# Mutating a nanobody against a Sphingomonas YCII-related domain-containing protein

Target, the YCII-related domain-containing protein from Sphingomonas: MCVVLLTYTVPLDEIDAKMKAHMKWLDAGYEAGLFLASGRRVPRTGGVILVRGHRKEVEALVASDPFVGSGAAQAEVIEFNASQASDGFAELIA

Starting nanobody, numbered sequentially: QVQLQESGGGLVQAGGSLRLSCAASGSISSINLAGWYRQAPGKQREFVAISAGGFRYLAGSVKGRFTISRDNAKNTVYLQMNSLEPEDTAVYYCNVFVNDDLYWGQGTQVTVSA

All structures and binding effects here are model predictions, so experiments could tell a different story.

## Trial 1: N32→P and F97→Y

Carrying N32→P and F97→Y, the binder is predicted to attach far less firmly, so the starting design remains the incumbent. Beforehand, F97 in CDR3 rests against target K24, W25 and P66, while N32 in CDR1 only grazes target S64. The variant has no reliable placement. Proline may constrain the loop, or the added hydroxyl may be awkward to bury, but the two effects cannot be separated.

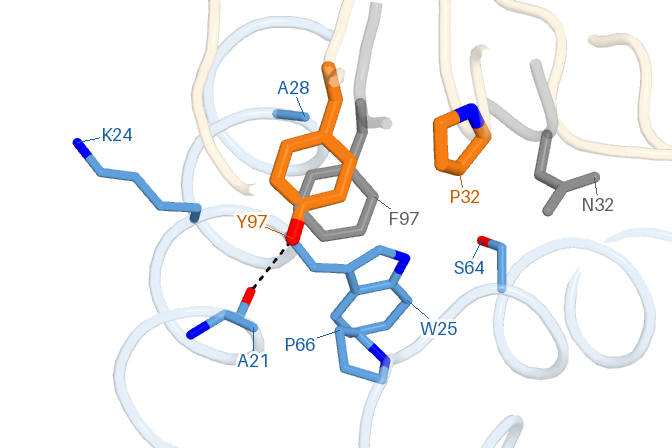
Binder F97→Y and N32→P near target K24, W25, S64 and P66, with old side chains gray, new ones orange and target residues blue. The close-ups each come from a single predicted structure, whose polar contacts are dashed; the text counts only contacts that most of the models share.

## Trial 2: F97→I and D101→I

Modeled here are F97→I and D101→I, and they appear to impair binding severely. The pair removes the ring lying on target W25 and a CDR3 carboxylate that brushes target K24. No dependable complex emerges to show which loss matters, and neither mutation is kept.

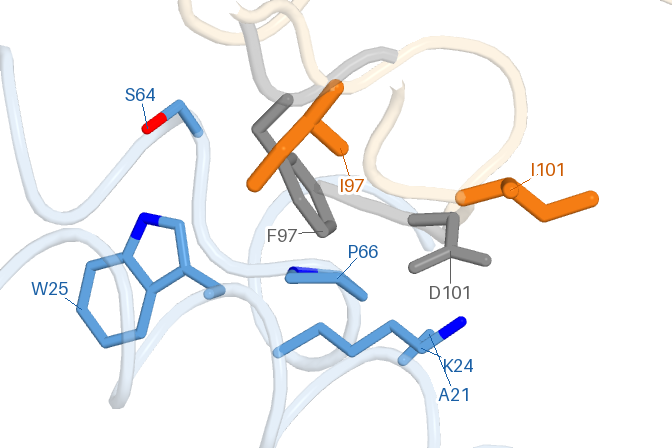
Binder F97→I and D101→I beside target A21, K24, W25 and P66.

## Trial 3: Y57→W

The binder is changed by Y57→W, and what follows is a predicted gain in binding. This CDR2 position leans on target L34 both before and after. The larger indole may cover the leucine more fully, although it reaches no new partner. W57 joins the incumbent.

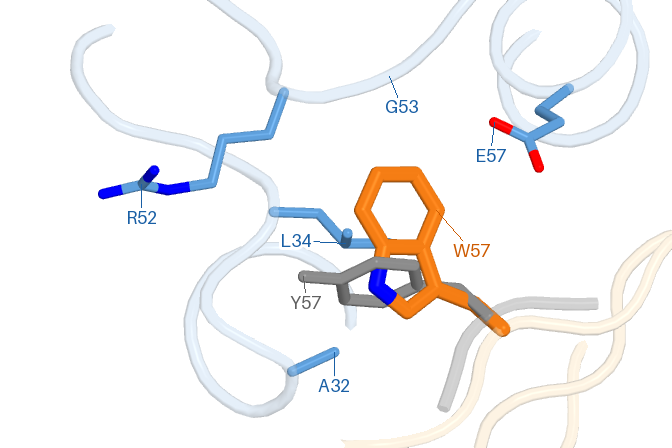
Binder Y57→W with target L34, R52 and E57.

## Trial 4: N32→K

The N32→K variant is expected to bind worse than the incumbent. The CDR1 asparagine sits against target S64, whereas the lysine only skims target E57. The whole binder shifts, bringing its F55 onto target L61. That new contact apparently does not make up for the rearrangement, and the mutation is dropped.

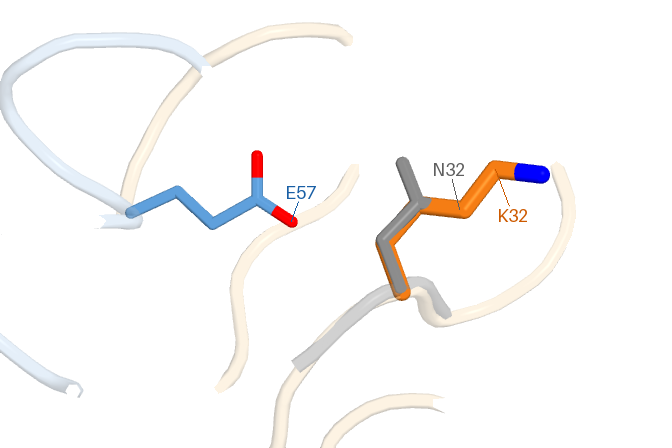
Binder N32→K near target E57, with the old binder overlaid on the new pose.

## Trial 5: G54→S

When G54→S is modeled, the complex is destabilized. Neither residue at this CDR2 position touches the target consistently, but binder L33 loses its contact with target L61. Glycine may permit a loop shape that serine disfavors, though the contacts offer no direct explanation. G54 stays.

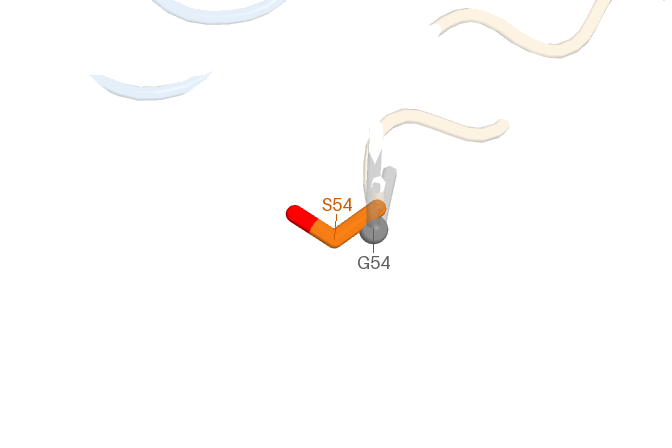
Binder G54→S, with no target residue close enough to draw.

## Trial 6: W57→R and F97→I

With W57→R and F97→I, the binder is predicted to attach more firmly, and both enter the incumbent. Binder R57 keeps the contact with target L34, while adding a hydrogen bond to the backbone of target R52 and a salt bridge with target E57. Arginine suits such a mixed patch, having a nonpolar stem and a charged tip.

The smaller binder I97 retains target W25 but gives up K24 and P66. Elsewhere, binder D101 forms a salt bridge with target K24, and binder N32 hydrogen bonds to the backbone of target S64. Binder F55 replaces L33 and A52 against target L61. The new polar contacts plausibly help, but neither mutation can take the credit alone.

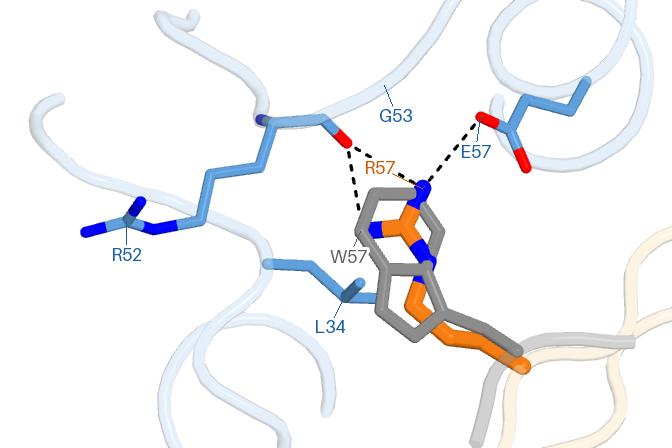
Binder W57→R among target L34, R52, G53 and E57.

## Trial 7: R57→K and D100→I

This time R57→K and D100→I are modeled, and they appear to weaken binding greatly. In the incumbent, binder R57 engages target L34, R52 and E57, and D100 in CDR3 touches target A21. The variant cannot be placed with confidence and is discarded. Lysine preserves the charge but lacks arginine's broad hydrogen-bonding group. Equally, the hydrophobic isoleucine could disturb CDR3.

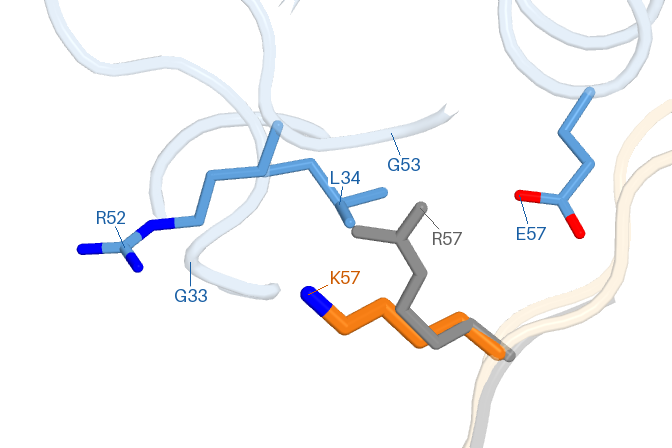
Binder R57→K alongside target L34, R52 and E57.

## Trial 8: L33→Q

The mutation is L33→Q, and the computed result is a large loss of binding. This CDR1 leucine lies against target A28, and with glutamine no convincing complex forms. A polar amide probably fits poorly against the alanine's methyl group. The incumbent keeps L33.

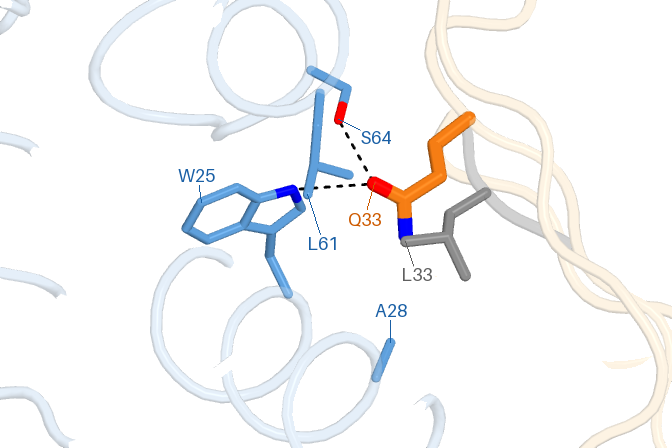
Binder L33→Q with target W25, A28, L61 and S64.

## Trial 9: N32→K and L58→Y

The variant with N32→K and L58→Y is predicted to bind better and becomes the incumbent. Binder K32 rests on target S64, replacing the asparagine's hydrogen bond to that backbone. Position 58 in CDR2 makes no lasting target contact with either side chain.

Binder L33 moves from target A28 to S64, binder F47 gains target E31, and binder A52 regains target L61. Meanwhile, binder Y37 loses its packing and backbone hydrogen bond with target A32. Since N32→K alone was unfavorable in trial 4, the gain may reflect an indirect effect of Y58 or the changed background.

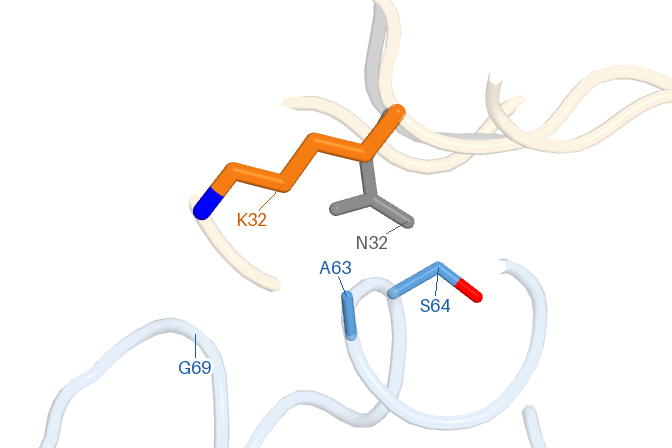
Binder N32→K near target A63, S64 and G69, with the old binder overlaid on the new pose.

## Trial 10: L33→F and D101→W

When L33→F and D101→W are modeled, the complex is strongly destabilized. Binder L33 had met target S64, while binder D101 touched target A21 and paired with K24. The variant finds no trustworthy arrangement, perhaps because the rings crowd the interface or because the salt bridge is gone. The incumbent stands.

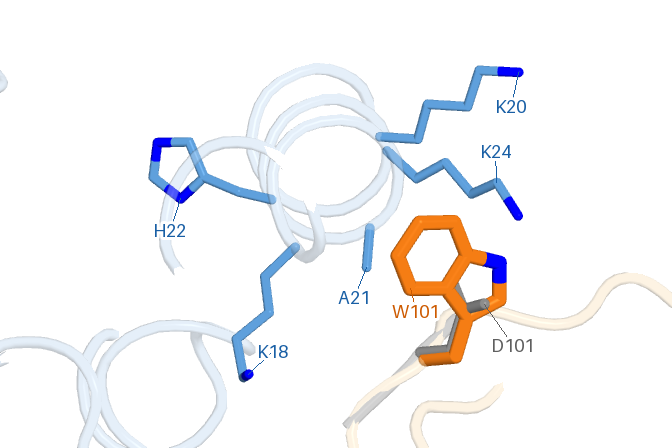
Binder D101→W near target K20, A21 and K24, with the variant overlaid on the earlier pose.

## Trial 11: F55→Y

Carrying F55→Y, the binder is expected to hold on far less firmly. The CDR2 phenylalanine spans target L34 and E57, but tyrosine keeps only E57, and binder F47 also loses target E31. The only chemical difference is a hydroxyl, which suggests that a polar ring tip is unwelcome beside the target leucine. F55 is retained.

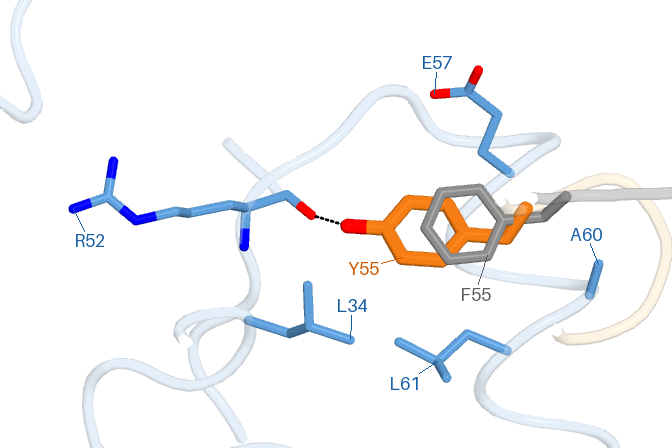
Binder F55→Y among target L34, E57, A60 and L61.

## Trial 12: A52→V

The modeled mutation is A52→V, and it appears to leave binding about the same. In CDR2, alanine touches target L61, and valine reaches A60 as well. Binder F55 trades target L34 for K56 and A60, while binder R57 settles against target E57. Gains and losses may roughly cancel, and the incumbent is unchanged.

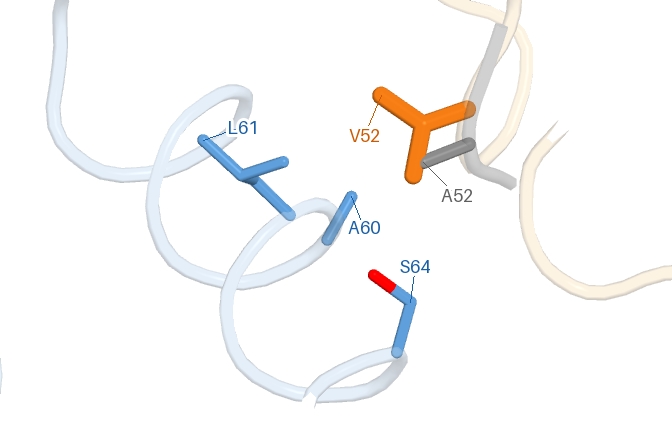
Binder A52→V facing target A60, L61 and S64.

## Trial 13: I97→F and D101→W

The binder receives I97→F and D101→W, and predicted binding falls sharply. Binder F97 recovers target K24 and P66 alongside W25. Binder W101 lies against target K20 and K24, giving up the A21 contact and the K24 salt bridge.

Binder L33, Y37 and I50 gain target A28, A32 and L34 respectively, but CDR1 lets go of target S64 and binder F47 leaves target E31. Extra packing seems a poor substitute for what is lost, although neither mutation is isolated. Both are rejected.

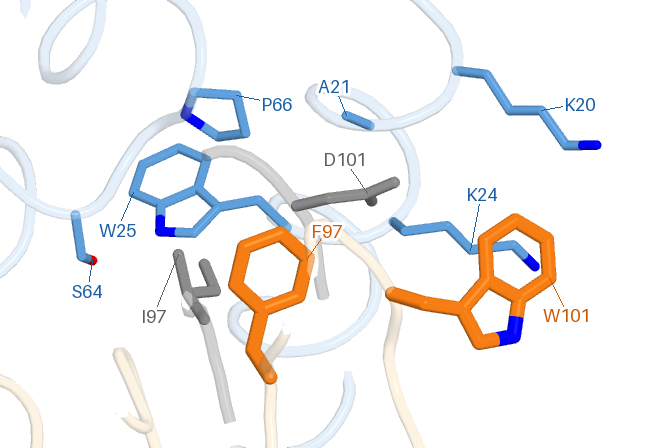
Binder I97→F and D101→W with target K20, K24, W25 and P66.

## Trial 14: R57→H and D101→N

The variant with R57→H and D101→N is computed to bind far worse and is set aside. In the incumbent, binder R57 lies along target L34, and binder D101 meets target A21 and K24. The variant's position is too uncertain to read contacts from. Asparagine cannot form the salt bridge with target K24, and histidine is shorter than arginine and mostly neutral, so either could be responsible.

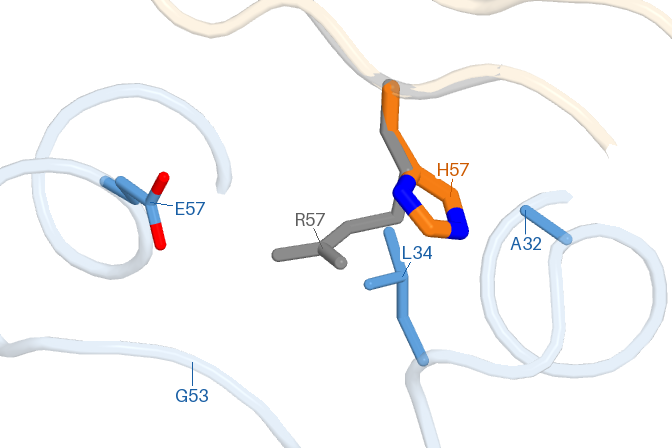
Binder R57→H near target L34 and E57, with the variant overlaid on the earlier pose.

## Trial 15: L33→G

When L33→G is modeled, the complex becomes much less stable. The side chain that touched target S64 disappears, and no well-defined binding mode remains. Taken with the glutamine result, this suggests that binder position 33 needs nonpolar bulk, either for the interface or to support CDR1. Leucine stays.

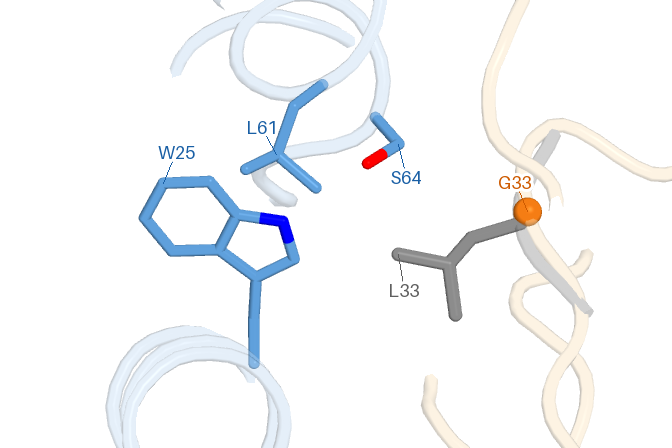
Binder L33→G near target W25, L61 and S64, with the variant overlaid on the earlier pose.

## Trial 16: A52→F

Carrying A52→F, the binder is predicted to attach more firmly, and the mutation is kept. Where alanine reached only target L61, the ring covers target L34, E57, A60 and L61. Binder F55 again moves from target L34 to K56 and A60. Unlike valine, F52 takes over the vacated leucine, which may explain why it helps where valine made no clear difference.

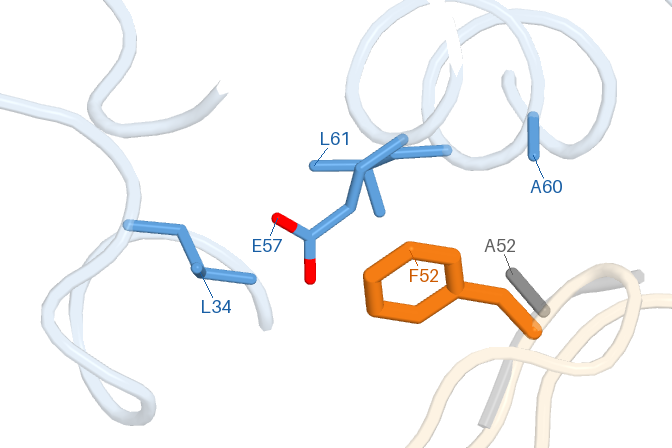
Binder A52→F among target L34, E57, A60 and L61.

## The resulting design

The best design carries N32→K, A52→F, Y57→R, L58→Y and F97→I. It is predicted to bind far better than the start, with a confidently modeled interface.

Final sequence: QVQLQESGGGLVQAGGSLRLSCAASGSISSIKLAGWYRQAPGKQREFVAISFGGFRRYAGSVKGRFTISRDNAKNTVYLQMNSLEPEDTAVYYCNVIVNDDLYWGQGTQVTVSA

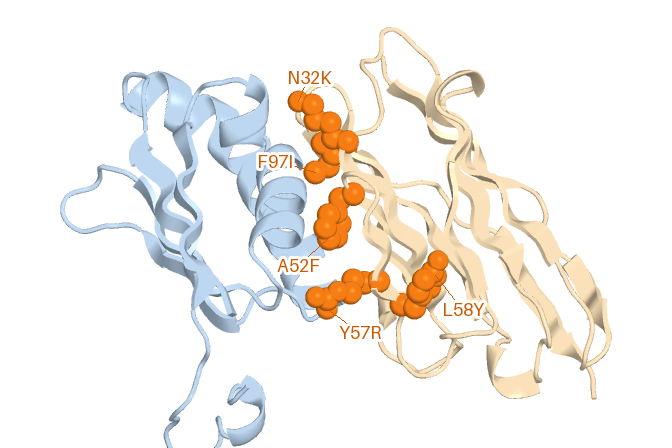
The whole final complex, with the target pale blue, the binder pale orange and side chains that differ from the start as orange spheres.

## What this target wants

The predictions favor aromatic packing from CDR2 across target L34 and the helix bearing K56, E57, A60 and L61, supplied by phenylalanines at binder positions 52 and 55. Beside them, they favor arginine at binder position 57, which can both cover target L34 and pair with target E57.

Along the other target helix, the preferred design sets nonpolar binder I97 against target W25 and acidic binder D101 against target K24, although both positions were only varied in pairs. Framework residues Y37, R45 and F47, never mutated, gather around target E31, with R45 providing a salt bridge. In CDR1, K32 and L33 meet target S64.

On the binder, the predictions argue against a polar or missing side chain at 33, a ring hydroxyl at 55 and serine in place of G54. More tentatively, they discourage replacing R57 or removing the charge at 101.